# Shaping an antibody against an AlpA family regulator

An aspartate near the C-terminus of the target, an AlpA family transcriptional regulator from Pseudomonadota, sits among a serine, an arginine and a lysine of the starting antibody Fv.

Target: MHPNSNPQSRDHLIDIKTVCATLCRSRASLYRDIQRGEFPKPIKLGNSSRWRMSDLNKIIDPDFPKAA

Starting design: VH: EVQLVESGAEVKKPGSSVKVSCKASGDSFSRKIYSWVRQAPGQGLEWMGGILPILGSTNYAQKFQGRVTITADESTSTAYMELSSLRSEDTAVYYCARVATRDTGGLLFESVIAVWGQGTTVTVSS VL: QSALTQPASVSGSLGQSVTISCTGSSSDVGYSNFVSWYQQHPGKAPNLMIYDTNRISGVSNRFSGSKSGNTASLTISGLQAEDEADYYCSSALSLLIWVFGGGTKLTVL

The two are predicted to dock like this:
């Protein structure tokens, strides 16, 4: 089945708690990564920082094996 | 295509350390996740820890915390696992493995351990 | 360490089917709510067979995965001698945290 071509349905915004849990990074370490240019800057929604799931793909190369 | 080649077998004395290397072939070493899994003779698989080299993120099983260090050298595409204060119970085959991921469009990656090295036998004997 | 519980051994006759269970708590299976299954022949590295309920490319259709509640199952139909191996389930608690079941030795009679 071909995935839905609507980019917004596949590119959710995620908060810093989720980013840190996914990457096993402390918040302080993540801020250092951002300052060094090693992690993408957040999207600011008021006082909240958000990232697209596709920002994590810049850090992790997707390479899942093919299904039968 | 992607292969993980580990360093050769080692014989160690109790109290010493061992450092096993794992050279990865292919592109994007820094953006892939590597795990270390060991297997004592006649026993099951035991996860030890893992690394994401681009960020230097590591995590270790509680059993090994304080004795294991996992590192990566991006210039040689090589991951390392060092286990210190060796005991006879550390006699095992040590596997490096690559975690494969995909983005599901949701909040979580899906992941599997897709590629395994050939294993490194470490024997600790007095 | 979180436990994924597998039977220590199972056996079956040539041509029959066997099922290997893997039971965890909701927290042990909860990150991605999936397990993966690995086959290991003596003296060799493990080999990925199934993710959740899906076979990996190149894996015989005699192998199938299923789940119900907190139990995942690996079923091997039409047993052959080469199926005699150890089988492990595993779950990712995060990208960098993994747990394995204790393993199941399959004997083909």
């Amino acid at each position: 089945m071909h995935p839905n071509s609507n980019p917004q349905s596949r590119d959710h915004l995620i908060d810093i708690k989720t980013v840190c849990a996914t990457l096993c990074r402390s918040r302080a370490s993540l801020y250092r990564d951002i300052q060094r240019g090693e992690f993408p800057k957040p999207i600011k929604l008021g006082n909240s920082s958000r990232w697209r799931m596709s920002d994590l793909n810049k850090i992790i190369d997707p390479d899942f094996p093919k299904a039968a | 295509e992607v292969q993980l080649v580990e360093s050769g077998a080692e014989v160690k004395k109790p109290g010493s350390s061992v450092k096993v290397s794992c050279k990865a072939s292919g592109d994007s070493f820094s953006r892939k996740i590597y795990s270390w899994v060991r297997q004592a003779p006649g026993q099951g698989l035991e996860w030890m820890g893992g690394i994401l080299p681009i960020l230097g993120s590591t995590n270790y099983a509680q059993k090994f915390q304080g004795r294991v260090t996992i590192t990566a050298d991006e210039s040689t595409s090589t991951a390392y696992m060092e286990l210190s204060s060796l005991r006879s119970e550390d006699t095992a085959v040590y596997y490096c493995a690559r975690v494969a991921t995909r983005d599901t469009g949701g909040l979580l990656f899906e992941s599997v351990i897709a590629v395994w090295g050939q294993g490194t036998t470490v024997t600790v004997s007095s | 360490q979180s436990a994924l519980t597998q039977p220590a051994s199972v056996s079956g006759s040539l041509g029959q089917s066997v099922t290997i269970s893997c039971t965890g708590s909701s927290s042990d299976v909860g990150y991605s709510n999936f397990v993966s299954w690995y086959q290991q022949h003596p003296g060799k590295a493990p080999n990925l067979m199934i993710y959740d309920t899906n076979r990996i490319s190149g894996v015989s259709n005699r192998f199938s995965g299923s789940k119900s509640g907190n139990t995942a199952s690996l079923t091997i139909s039409g047993l052959q001698a080469e199926d005699e191996a150890d089988y492990y389930c595993s779950s990712a608690l995060s990208l960098l945290i993994w747990v394995f079941g204790g393993g199941t030795k399959l004997t083909v009679l």

That aspartate is Asp61. Target residues carry no prefix, while H: and L: mark the antibody's heavy and light chains, each numbered sequentially. Every structure and binding effect here is computed, not measured. Each mutant is made from, and compared with, the baseline: the best design so far.

## Around Ile60 and the C-terminal tail

What do H:N59A in CDR-H2 and H:T101M and H:S111I in CDR-H3 do?

Result: Predicted binding is essentially unchanged, so the baseline stays. H:Met101 keeps the threonine's contact with Ile60 and its backbone pairing with Asp63, though not with Phe64. The other two positions only graze the target, before and after.

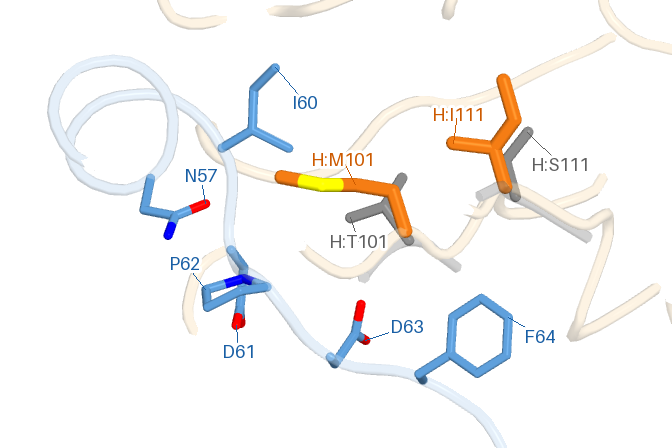
H:T101M and H:S111I near Ile60, Asp63 and Phe64, with old side chains gray, new ones orange and target residues blue. Throughout, dashed lines are the polar contacts of just the one model drawn; a bond that most other predictions lack is treated as absent in the text.

How about H:L107I in CDR-H3 with L:S57F in CDR-L2?

Result: The pair is predicted to be neutral and is not kept. H:107 stays peripheral, and L:57 still bonds to Lys66 through its backbone, which needs no particular side chain.

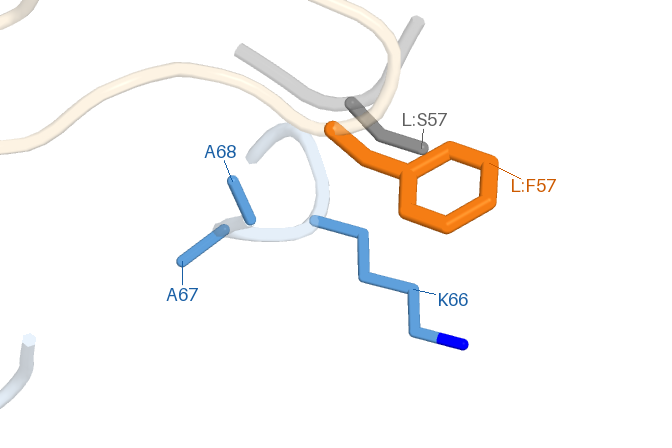
L:S57F beside Lys66, Ala67 and Ala68.

What follows from H:L52Y in CDR-H2 and H:A100N in CDR-H3?

Result: This mutant is predicted to diminish binding and is dropped. H:Leu52 rests on Ile60 and H:Ala100 on Asp63. Larger replacements may crowd these spots, but there is no reliable model of the mutant complex to check.

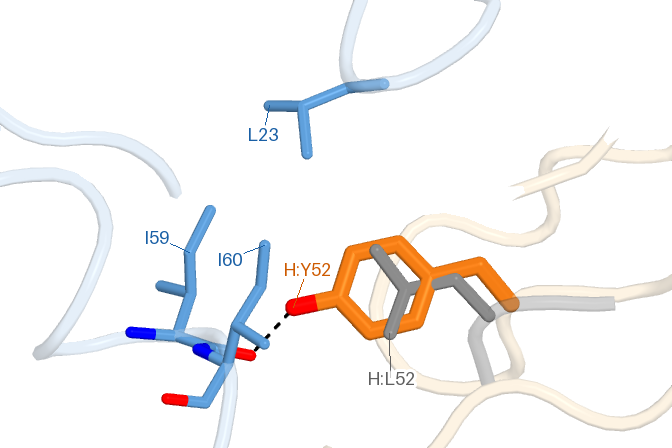
H:L52Y near Leu23, Ile59 and Ile60.

## The Asn57 helix and the Cys24 loop

What happens with H:D103E and H:F109Y, both in CDR-H3?

Result: Together they are predicted to boost binding, and both enter the baseline. H:103 still touches Met53, and the H:109 ring still lies against Thr22, Met53, Leu56 and Ile60. Each adds a hydrogen bond to Asn57, plausibly through glutamate's longer reach and tyrosine's hydroxyl.

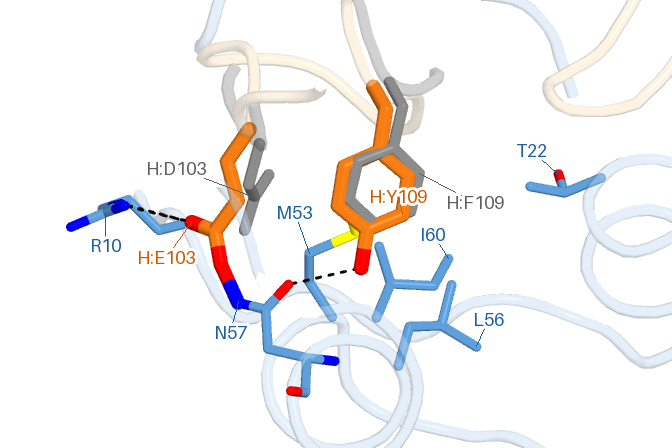
H:F109Y and H:D103E around Met53, Leu56, Asn57 and Ile60.

How does H:L52Y fare alongside H:N59M and, in CDR-L3, L:L95Y?

Result: The trio is predicted to destabilize the complex greatly and is discarded. The original residues touch Ile60, Cys24 and Thr22, respectively; their replacements cannot be placed with confidence. Both mutants carrying H:Tyr52 lose ground, which casts suspicion on that ring without isolating it.

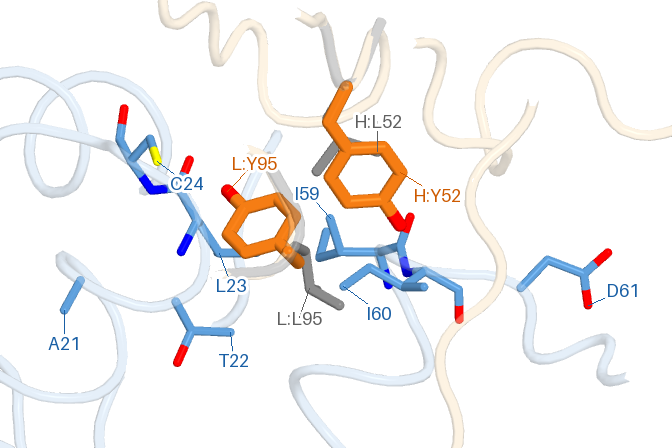
H:L52Y and L:L95Y overlaid on the baseline pose, near Thr22, Cys24 and Ile60.

What if H:L107K accompanies L:L96F in CDR-L3?

Result: These changes are predicted to stabilize the complex and are carried forward. L:Leu96 contacts only Cys24, whereas the broader phenylalanine also covers Leu23, probably burying more nonpolar surface. H:107 has no lasting contact in either form. Elsewhere, H:Arg31 gains a salt bridge to Asp61, and H:Lys32 bonds to that aspartate's backbone.

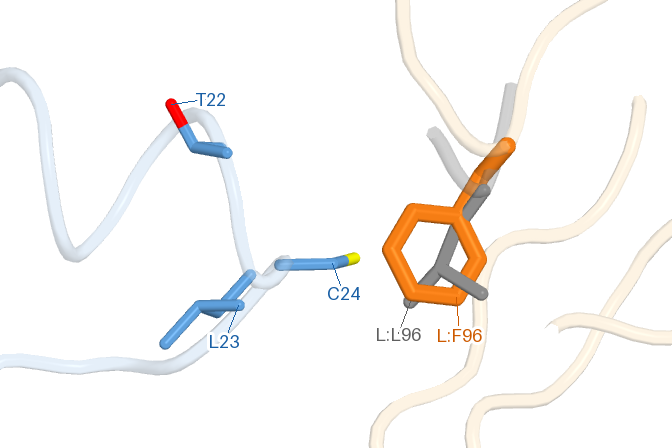
L:L96F beside Thr22, Leu23 and Cys24.

## The tail and the patch around Thr22

What comes of H:R102P in CDR-H3 with L:R55Y and L:S57M in CDR-L2?

Result: Predicted binding is sharply diminished, and the baseline stands. L:Tyr55 loses the backbone hydrogen bond to Ala68, and L:Met57 still bonds to Lys66 but no longer nestles against it. H:Pro102 retains the Phe64 contact, yet H:Glu103 lets go of Met53 and Asn57, perhaps because proline constrains the loop.

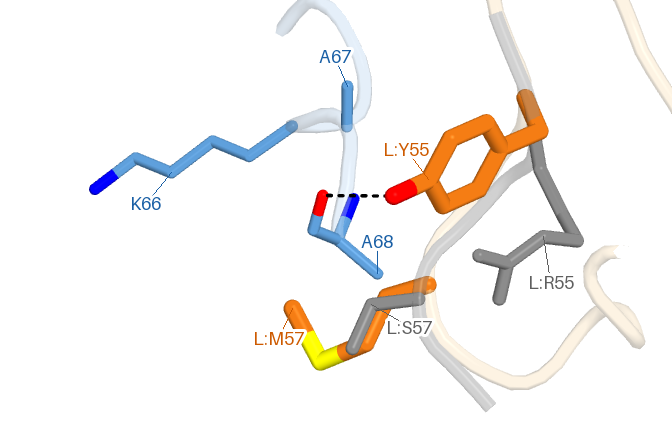
L:R55Y and L:S57M along Lys66, Ala67 and Ala68.

What about H:L108T and H:S111G in CDR-H3, plus L:I56V in CDR-L2?

Result: The combination is predicted to boost binding and becomes the baseline. Where H:Leu108 merely brushes Met53, threonine settles among Ile14, Thr22, Met53 and Leu56 and hydrogen-bonds to Thr22. Its methyl and hydroxyl seem suited to this partly polar patch. H:Gly111 stays marginal, L:Val56 keeps the Pro65 contact, and framework residue L:Tyr51 gains bonds to the backbone of Pro65 and Ala67.

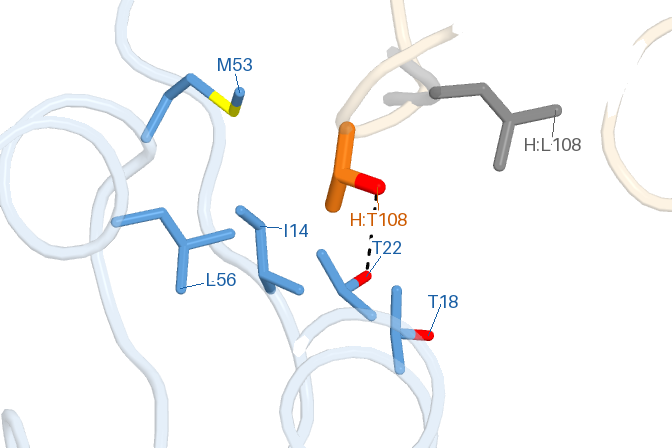
H:L108T among Ile14, Thr22, Met53 and Leu56.

## Across the site from Asp61 to Leu23

Where do H:K32N in CDR-H1, H:L55Y in CDR-H2 and H:Y109L lead?

Result: They are predicted to destabilize the complex severely and are dropped. Neutral H:Asn32 forfeits the salt bridges to Asp61 and Asp63. H:Tyr55 only skims Leu23, Arg25 and Asp33, where leucine sits snugly, and H:Leu109 loses Met53, Leu56 and Asn57. The whole antibody shifts, so blame is hard to assign.

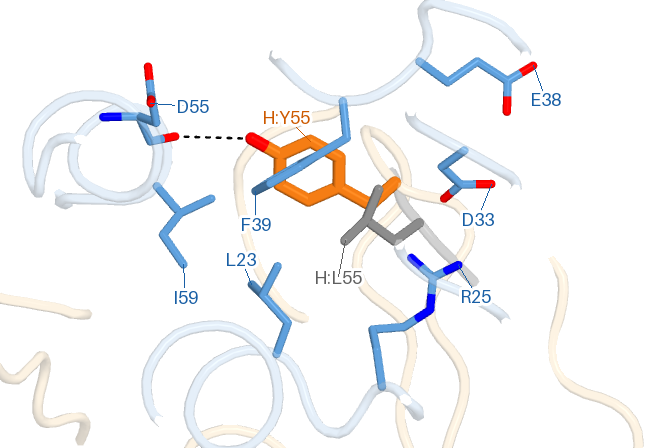
H:L55Y near Leu23, Arg25, Asp33 and Ile59.

What is the effect of H:R102S with L:F96T?

Result: The pair is predicted to diminish binding greatly, leaving the baseline in place. H:Ser102 still meets Phe64, but small, polar L:Thr96 loses Leu23 and scarcely reaches Cys24. The salt bridge from H:Arg31 to Asp61 also disappears.

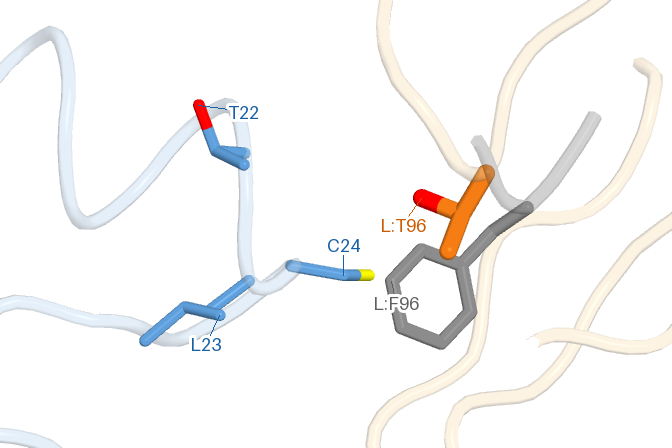
L:F96T beside Thr22, Leu23 and Cys24.

How does the reversal H:Y109F behave with L:S57L?

Result: Predicted stability hardly moves, and the baseline is retained. H:Phe109 gives up the hydrogen bonds to Leu56 and Asn57 but keeps the ring's contacts and adds Pro62, while L:Leu57 picks up Ala68. Either the hydroxyl matters little here or the new contacts offset its loss.

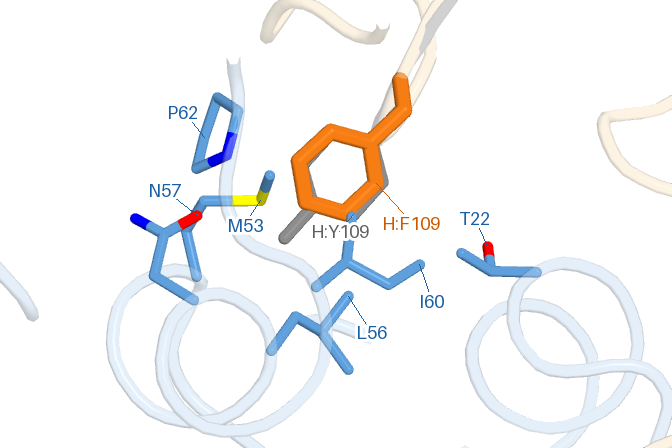
H:Y109F among Met53, Leu56, Asn57, Ile60 and Pro62.

And H:E103R together with the reversal L:F96L?

Result: This mutant is predicted to destabilize the complex strongly and is set aside. H:Arg103 flips the charge and loses the Asn57 bond while still touching Met53. L:Leu96 holds Cys24 but not Leu23. Either loss could contribute.

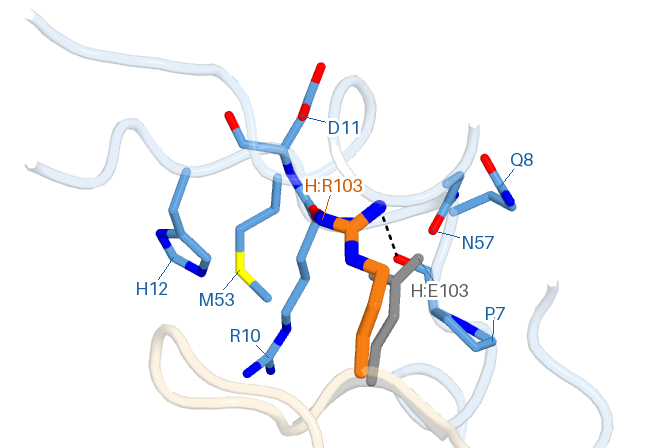
H:E103R near Arg10, His12, Met53 and Asn57.

What do H:S28A in CDR-H1 and L:F96V bring?

Result: They are predicted to diminish binding steeply, and neither is kept. Alanine lacks the hydroxyl that H:Ser28 offers Asp61, and L:Val96 falls short of Leu23. Being nonpolar may not be enough at L:96 without the reach of a ring.

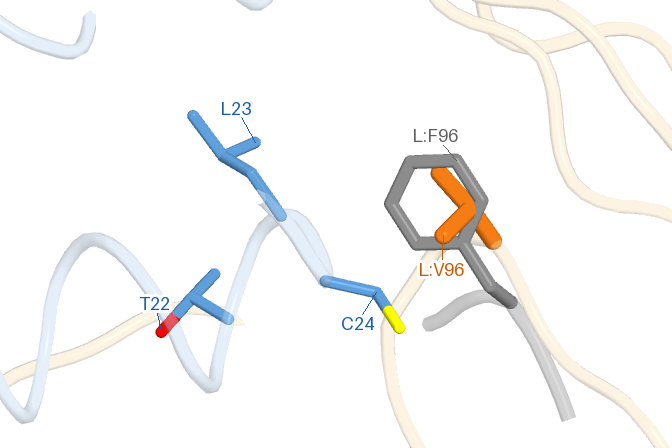
L:F96V beside Thr22, Leu23 and Cys24.

## From Ile59 to the end of the chain

How does the complex respond to H:R31Y in CDR-H1, L:F34V in CDR-L1 and L:F96I?

Result: A large destabilization is predicted, so the baseline stays. No dependable pose emerges, leaving only the old contacts as clues. H:Arg31 runs along Lys58 through Asp61, bonds to the target's backbone and makes a salt bridge that tyrosine cannot. L:Phe96 covers Leu23 and Cys24, while L:Phe34 just grazes Phe64.

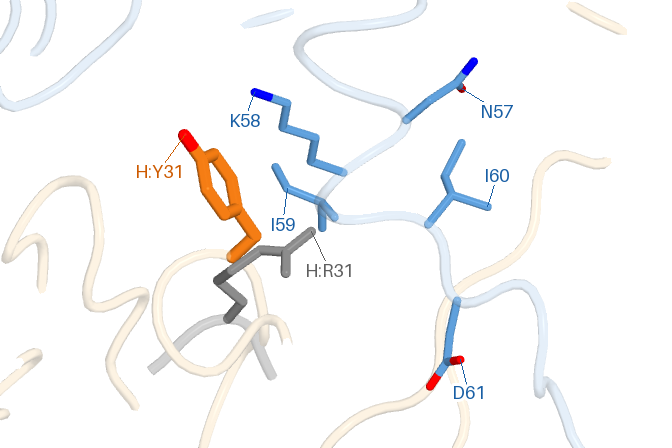
H:R31Y along Asn57, Lys58, Ile59, Ile60 and Asp61.

What happens when H:K32Y joins H:I54W in CDR-H2?

Result: Predicted binding is greatly diminished, and both are discarded. The mutant's placement is uncertain. Tyrosine cannot replace the lysine's charge beside Asp61 and Asp63, and tryptophan may be too bulky where H:Ile54 meets Ile59.

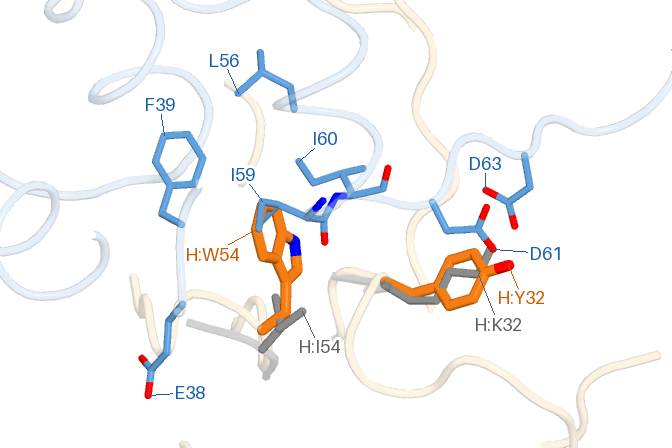
H:I54W and H:K32Y overlaid on the baseline pose, near Ile59, Asp61 and Asp63.

What about H:S28H with H:T101Y?

Result: These changes are predicted to destabilize the complex and are not adopted. H:His28 preserves the Asp61 bond, and H:Tyr101 adds a bond to Asn57 and contacts with Asp61 and Pro62. However, H:Thr108 loses Ile14 and its bond to Thr22, so local gains may come at a neighbor's expense.

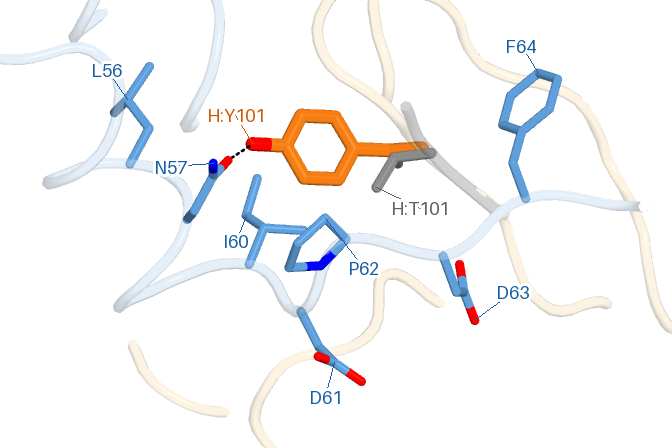
H:T101Y near Asn57, Ile60, Asp61 and Pro62.

How do H:R102Y and H:G105Y in CDR-H3 fare with L:S57Y?

Result: The tyrosines are predicted to diminish binding drastically and are dropped. In the baseline, H:Arg102 leans on Phe64, L:Ser57 pairs with Lys66, and H:Gly105 makes no persistent contact. The loop may need glycine's flexibility, but without a trustworthy pose the cause stays open.

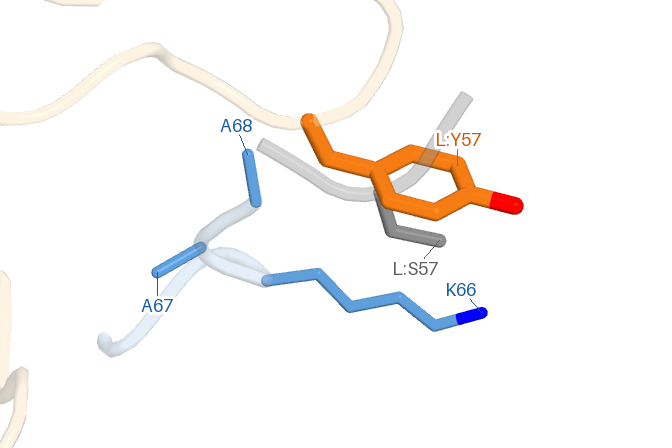
L:S57Y beside Lys66, Ala67 and Ala68.

## The whole interface

The best design carries H:D103E, H:L107K, H:L108T, H:F109Y, H:S111G, L:I56V and L:L96F, and is predicted to bind far better than the start.

Final design: VH: EVQLVESGAEVKKPGSSVKVSCKASGDSFSRKIYSWVRQAPGQGLEWMGGILPILGSTNYAQKFQGRVTITADESTSTAYMELSSLRSEDTAVYYCARVATRETGGKTYEGVIAVWGQGTTVTVSS VL: QSALTQPASVSGSLGQSVTISCTGSSSDVGYSNFVSWYQQHPGKAPNLMIYDTNRVSGVSNRFSGSKSGNTASLTISGLQAEDEADYYCSSALSLFIWVFGGGTKLTVL

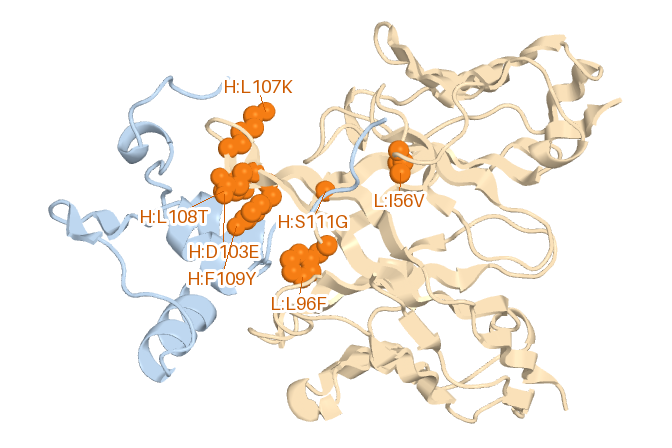
The final complex, with the target pale blue, the binder pale orange and side chains that differ from the start as orange spheres.

Because every mutant combines changes, preferences at single positions are inferences. The predictions favor positive charges at H:31, H:32 and H:98 facing Asp61 and Asp63, with a hydrogen-bond donor at H:28. Around Thr22, Met53 and Asn57, they favor glutamate at H:103, threonine at H:108 and either tyrosine or phenylalanine at H:109. They also favor phenylalanine at L:96 across Leu23 and Cys24, aliphatic side chains at H:52, H:54 and H:55 against Ile59 and Ile60, and a CDR-L2 backbone paired with the tail.

The changes to avoid, by these predictions, are those that put bulky aromatics at those CDR-H2 positions, remove the charges facing Asp61, shrink L:Phe96 or replace H:Arg102.